User: The target is the YjbR protein from Actinopolymorpha.

Target sequence: MTAEAPPSDDRQREELIESARIALKSAGYRSHPRVGMAGKQYGIEIPYPSLPEISVVLRCDRWDGRWVFRQTGCRPVADADDLETLIAWVKELVEPPYGIQP

Starting nanobody, numbered sequentially like the target: EVQLVESGGGVVQPGGSLRLSCAASGFTSRYNVLYWYRQAAGIERELIASIGSTGSTQYADSVKGRFTISRDNSENTMYLQMNSLRAEDTGLYYCVKVDLDVENGVIYNPRIHWGQGTLVTVSS

All structures and binding effects here are computed predictions, not measurements.

Is binding gained or reduced with Y35→V?

Advisor: Reduced, according to the prediction. In the binder's CDR1, Y35 rests against target P96, and with valine there the binder cannot be placed reliably. Aromatic rings pair well with proline, and a short, branched side chain probably cannot supply that surface. The starting design remains the current lead.

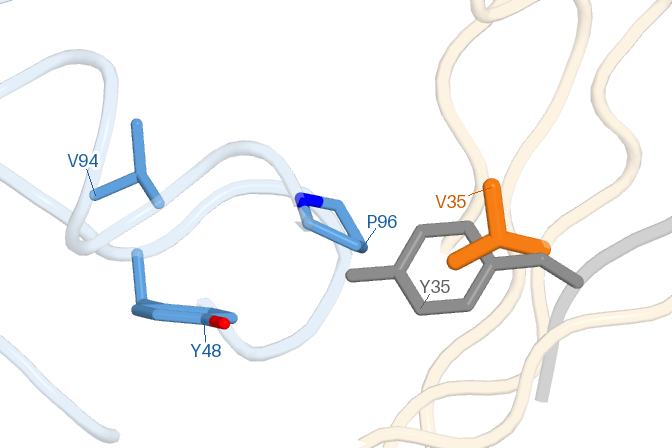
Y35→V near target Y48, V94 and P96, with the old side chain gray, the new one orange and target residues blue. In every panel, a dashed line is a polar contact in that particular model; the description keeps to bonds found in a majority of the models.

User: Is Q58→H likely to be harmful to binding?

Advisor: No, it is predicted to be neutral. Q58 in CDR2 lies against target P49 and hydrogen-bonds to its backbone, whereas histidine only grazes target S50. Binder R45 gains a contact with target Q101, which may offset the loss. The substitution is not kept.

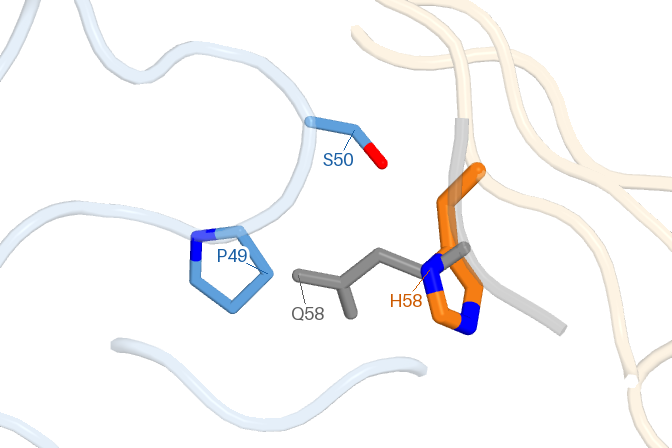
Q58→H beside target P49 and S50.

User: Explain what T54→S does to binding.

Advisor: It enhances predicted binding, and this variant becomes the current lead. Serine lacks threonine's methyl group but keeps the hydroxyl, so this CDR2 position still hydrogen-bonds to target E53 while no longer packing against it. Binder V33 and I107 also lose contact with target Y48. These losses do not explain the gain.

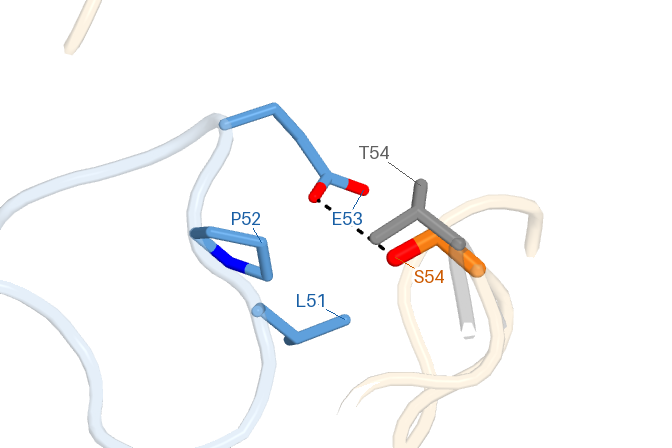
T54→S beside target L51, P52 and E53.

User: Is binding to the target enhanced by the S54→N variant?

Advisor: No, modelled binding is diminished, so serine stays. Asparagine preserves the hydrogen bond to target E53 and adds contact with target L51. However, binder Y31 parts from target E53, and binder S56 from target S50 and P52. Accommodating the amide may shift its neighbors off this target loop.

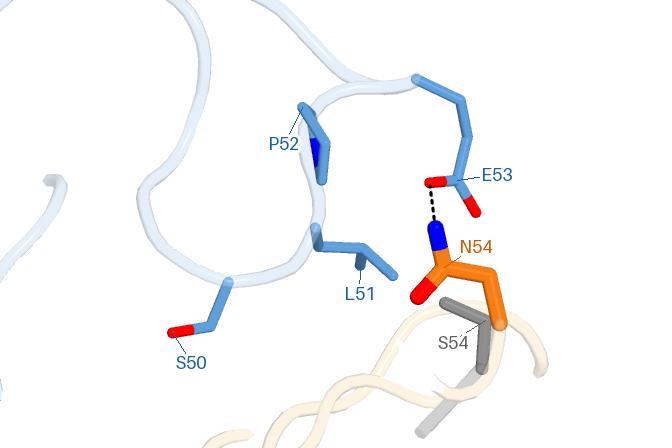
S54→N with target S50, L51, P52 and E53.

User: Is binding gained or reduced with S53→F?

Advisor: Predicted binding is reduced, and the variant is set aside. Like serine, phenylalanine at this CDR2 position only skims target L51 and E53, so the large hydrophobic ring appears to find no pocket.

Elsewhere, binder Y37, L47 and L100 gain contacts, but the hydrogen bond between binder S50 and target S50 disappears, along with packing by binder S56 and Q58. A less favorable seating of CDR2 may be the cost.

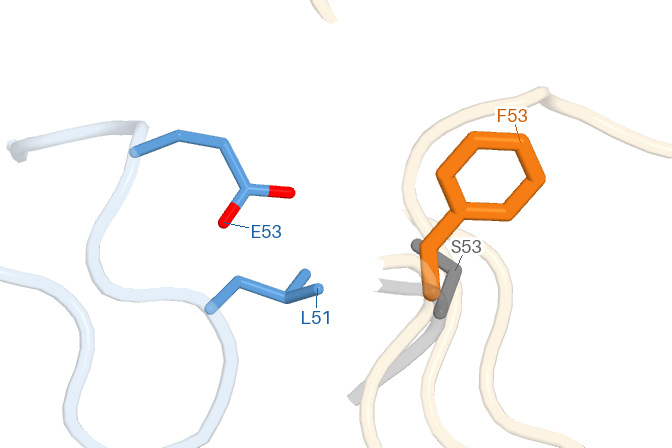
S53→F near target L51 and E53.

User: Is G52→T likely to harm binding?

Advisor: No, it is expected to be beneficial, and it joins the current lead. Glycine in CDR2 hardly reaches target S50 and L51, while threonine sits against both, plausibly filling a small gap.

Binder Y37 and G105 gain hydrogen bonds to the backbones of target P97 and S55, respectively, and binder L47 meets target P96. These gains apparently outweigh the hydrogen bonds lost by binder S50 and S54 and the packing lost by binder V33.

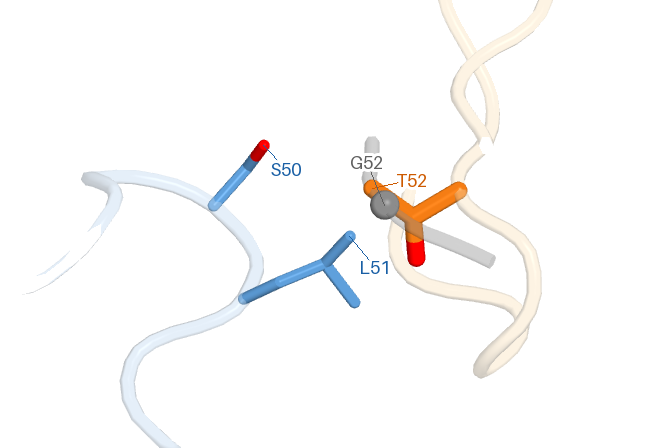
G52→T beside target S50 and L51.

User: Explain what Y31→F + I107→Q does to binding.

Advisor: The pair impairs predicted binding and is not carried forward. In CDR1, F31 keeps tyrosine's contact with target I54 but loses target E53. In CDR3, Q107 retains the main-chain hydrogen bonds to target S55 and Q71, but its packing shifts from target Y48, I54 and S55 to I54 and L93. A polar amide may suit that largely hydrophobic patch poorly, though either substitution could be responsible.

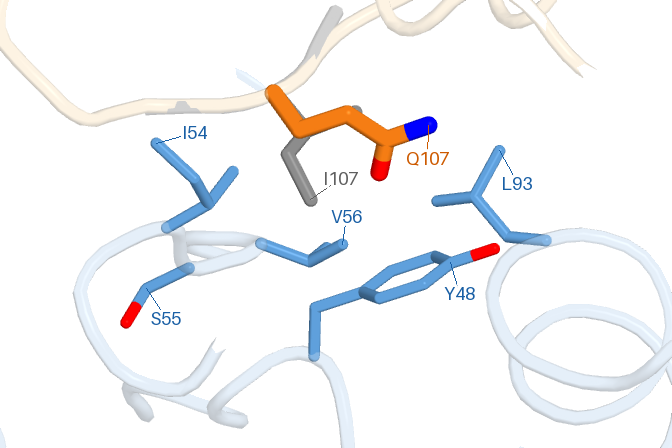
I107→Q among target Y48, I54, S55, V56 and L93.

User: Does the L100→F variant enhance binding?

Advisor: No, computed binding is greatly diminished. L100 in CDR3 leans on target Y48, and the phenylalanine variant has no dependable bound arrangement. Both residues are hydrophobic, so the likely problem is shape, with too little room for a rigid ring. Leucine stays.

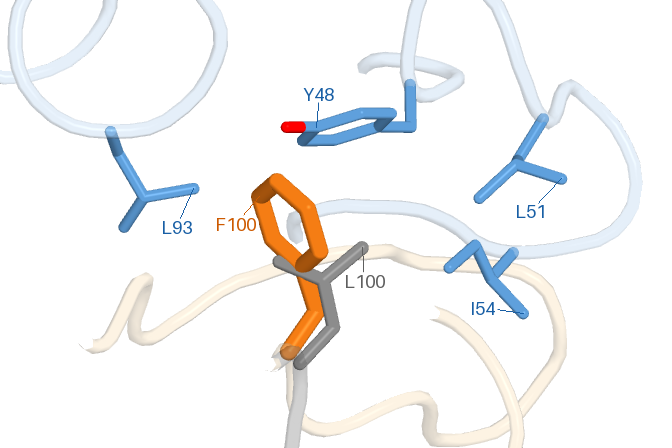
L100→F laid onto the earlier design's pose, with target Y48, L51, I54 and L93.

User: Is binding gained or reduced with Y35→T + I107→A?

Advisor: Sharply reduced in the prediction, so the current lead stands. Binder Y35 covers target P96 and P97, while binder I107 fits against target Y48, I54 and S55. Shrinking both probably strips packing from two parts of the interface. The variant's placement is too uncertain to read new contacts, and the two effects cannot be separated.

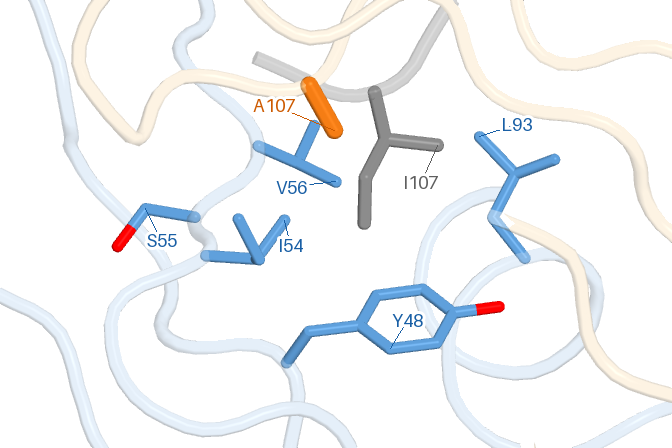
I107→A with target Y48, I54, S55, V56 and L93.

User: Is I107→N alone likely to be harmful?

Advisor: Yes, it is predicted to be very harmful, and isoleucine is retained. No convincing complex emerges with asparagine. The hydrogen bonds from binder I107 to target S55 and Q71 use its main chain, which asparagine also has. That points to the side chain: a small polar group is probably a poor replacement for hydrocarbon against target Y48 and I54.

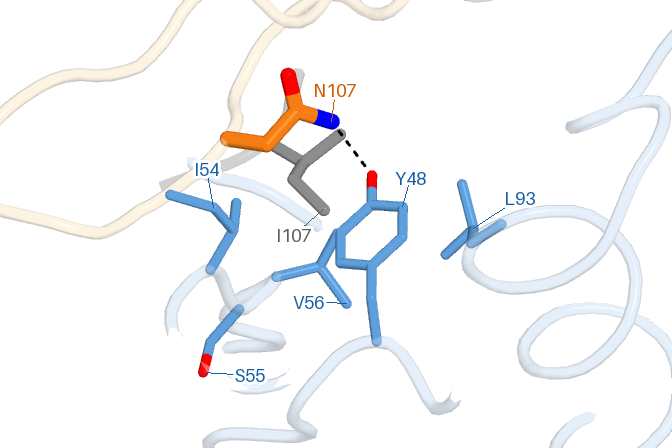
I107→N with target Y48, I54, S55, V56 and L93.

User: What does L100→F + Y108→H do to binding?

Advisor: It severely impairs modelled binding, and neither CDR3 substitution is kept. In the current lead, L100 contacts target Y48, while Y108 only brushes target Q71 and T72. The variant cannot be positioned with confidence. L100→F does that alone, so histidine evidently offers no rescue, but its own effect is unknown.

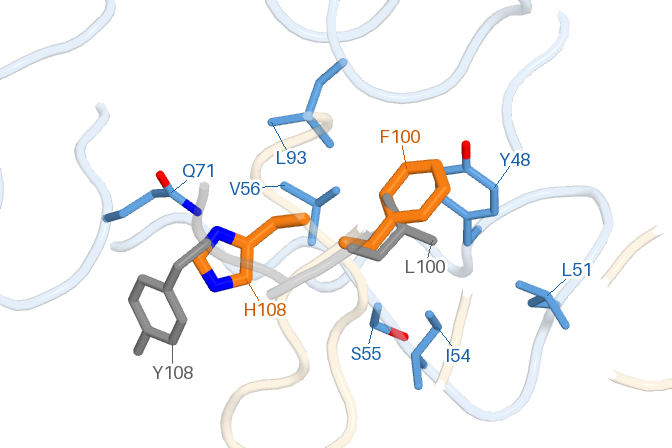
L100→F + Y108→H laid onto the earlier design's pose, with target residues including Y48, I54, Q71 and L93.

User: Is binding enhanced by the L34→M + V98→K variant?

Advisor: Yes, predicted binding is enhanced, and both substitutions enter the current lead. V98 in CDR3 simply touches target P97. Lysine keeps that contact and adds hydrogen bonds to target Y48 and the backbone of target L93 and E95. Its long hydrocarbon stem can pack while its amino group reaches oxygen atoms where a target helix gives way to a loop.

Position 34 in CDR1 makes no lasting target contact with either residue. Lysine is thus the likelier contributor, but an indirect effect of methionine cannot be excluded.

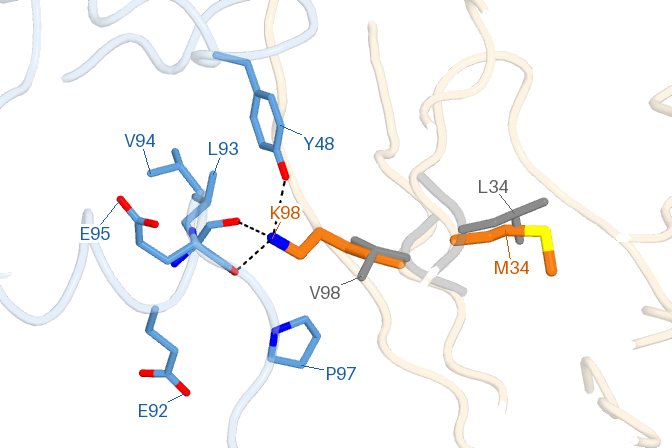
L34→M + V98→K, with target residues including Y48, L93, E95 and P97.

User: Is binding gained or reduced with K98→W?

Advisor: Greatly reduced, by the prediction, so lysine stays. Tryptophan lies against target L93 and P97, and binder W114 picks up target G99, but lysine's hydrogen bonds to target Y48, L93 and E95 are all gone. This suggests that the site values a flexible hydrogen-bond donor above extra hydrophobic bulk.

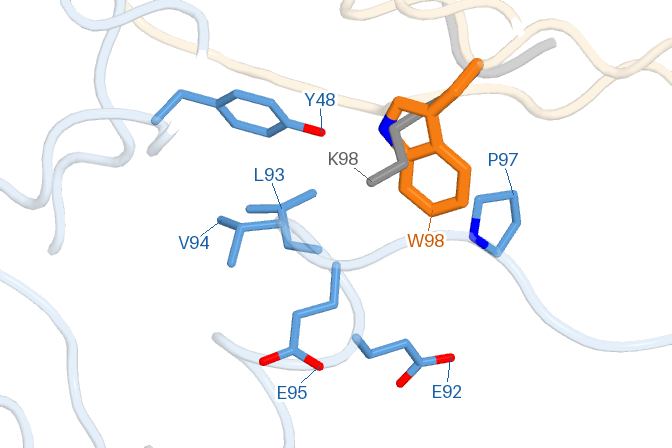
K98→W with target residues including Y48, L93, E95 and P97.

User: Is S56→T + G105→P likely to hurt binding?

Advisor: Yes, a large loss is predicted, and the pair is dropped. Position 56 in CDR2 has only glancing contact with target S50 either way. G105 in CDR3 forms a backbone-to-backbone hydrogen bond with target S55, whereas proline merely grazes target C74. Binder V106 loses target V57 and binder I107 loses target Y48 and I54, although binder Y31 gains target L51.

Proline has no backbone NH and restricts the chain's shape, so it plausibly breaks the pairing with the target strand, though it is not tested alone.

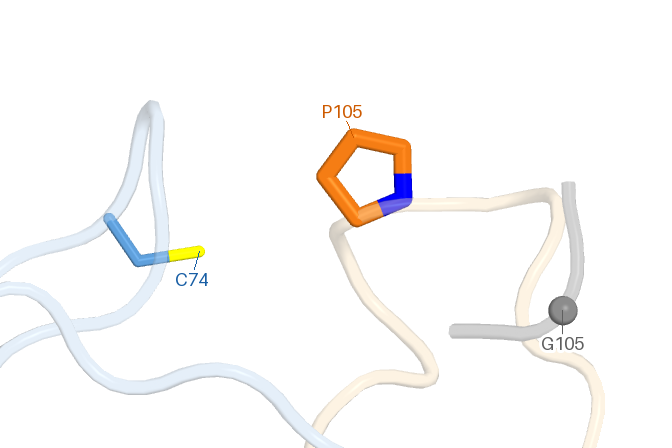
G105→P near target C74, with the old binder laid onto the new pose.

User: Explain what Y31→D does to binding.

Advisor: It impairs computed binding, so tyrosine remains. Binder Y31 spans target E53 and I54, while aspartate contacts only I54. The ring's broad surface is lost and a negative charge arrives near a glutamate, and either could contribute.

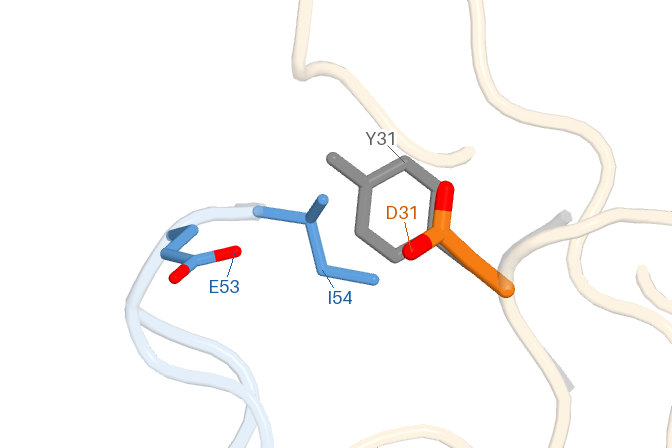
Y31→D beside target E53 and I54.

User: Is binding enhanced by the T52→W + V106→L variant?

Advisor: No, it is predicted to be much diminished, and the current lead is unchanged. Tryptophan keeps threonine's contacts with target S50 and L51 and extends to target Y48. Leucine, like valine, rests on target V57. Meanwhile, binder K98 loses its packing against target P97. The added bulk may strain the fit, but the contacts do not account for so large a drop or show which substitution causes it.

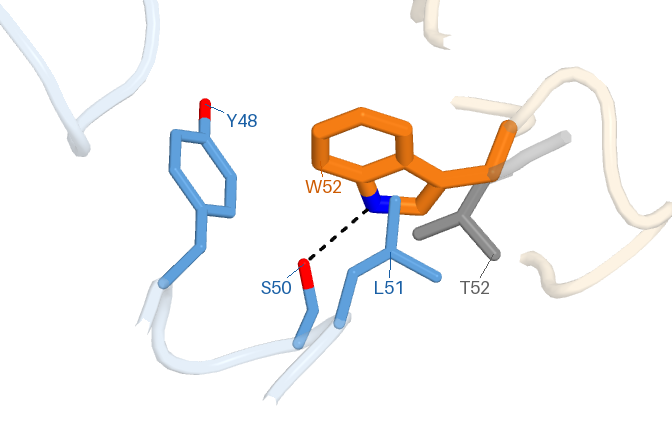
T52→W with target Y48, S50 and L51.

User: Is binding gained or reduced with S54→R?

Advisor: Neither; predicted binding is about the same, and serine is kept. In the current lead, S54 makes only marginal contact with target L51. Arginine lies along target L51 and E53 and forms a salt bridge with the latter. The cost of ordering a long side chain and taking charges out of water may cancel that benefit.

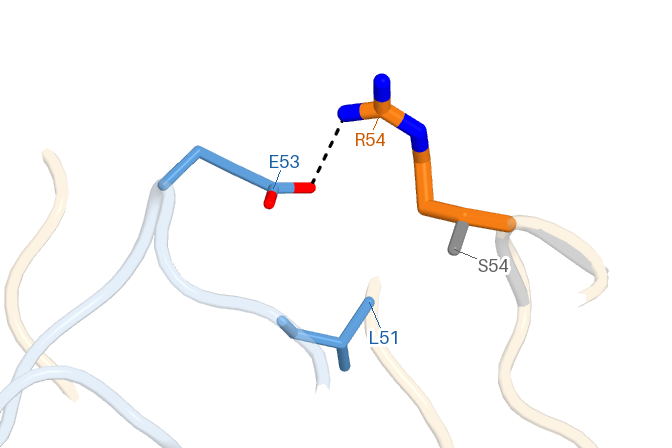
S54→R beside target L51 and E53.

User: Is Y35→W likely to be harmful to binding?

Advisor: No, it is expected to be neutral, and it is not adopted. Tryptophan covers target P96 and P97 as tyrosine does. Binder I107 gains contact with target V56, while binder K98 loses contact with target P97. Set beside the valine variant, this suggests that an aromatic face is what matters at position 35.

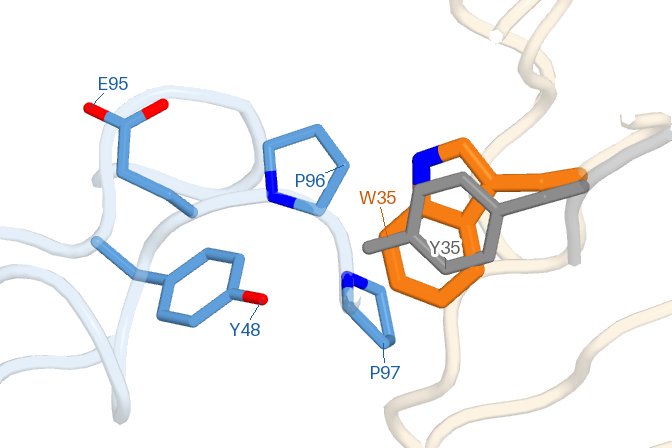
Y35→W with target Y48, E95, P96 and P97.

User: Which design ranks best overall?

Advisor: The one carrying L34→M + G52→T + T54→S + V98→K. Its predicted binding is far better than the starting design's, and its interface is modelled with confidence.

Its sequence is: EVQLVESGGGVVQPGGSLRLSCAASGFTSRYNVMYWYRQAAGIERELIASITSSGSTQYADSVKGRFTISRDNSENTMYLQMNSLRAEDTGLYYCVKKDLDVENGVIYNPRIHWGQGTLVTVSS

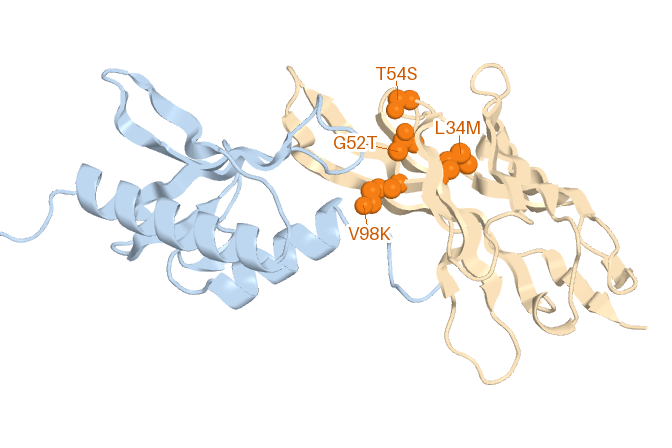
The whole final complex, with the target pale blue, the binder pale orange and side chains that differ from the start as orange spheres.

User: What does this target want from a binder?

Advisor: The predictions favor a CDR3 that pairs with the target strand at S55 through the backbones of binder G105 and I107. Aliphatic side chains surround that pairing: binder L100 and I107 on target Y48, binder V102 and I107 on target I54, and binder V106 on target V57. Lysine is favored at binder position 98, where it can donate hydrogen bonds to target Y48 and the backbone of target L93 and E95.

In CDR1, the preference is for an aromatic ring at 35 against target P96 and P97, and tyrosine at 31 beside target E53 and I54. In CDR2, a compact threonine at 52 suits target S50 and L51, while serine and arginine do about equally well at 54. Binder framework residues, including Y37, R45, Y94 and W114, also hold the target's tail from P97 to Q101, though no variant tests them.

The predictions argue against valine at binder position 35, aspartate at 31, asparagine at 54 or 107, and large rings at 53, 98 or 100. Tryptophan at 52 and proline at 105 are also suspect, though each appears only alongside another substitution. Added contacts alone do not ensure better predicted binding, and the favored design preserves its backbone pairing while matching each side chain to the space and polarity of its site.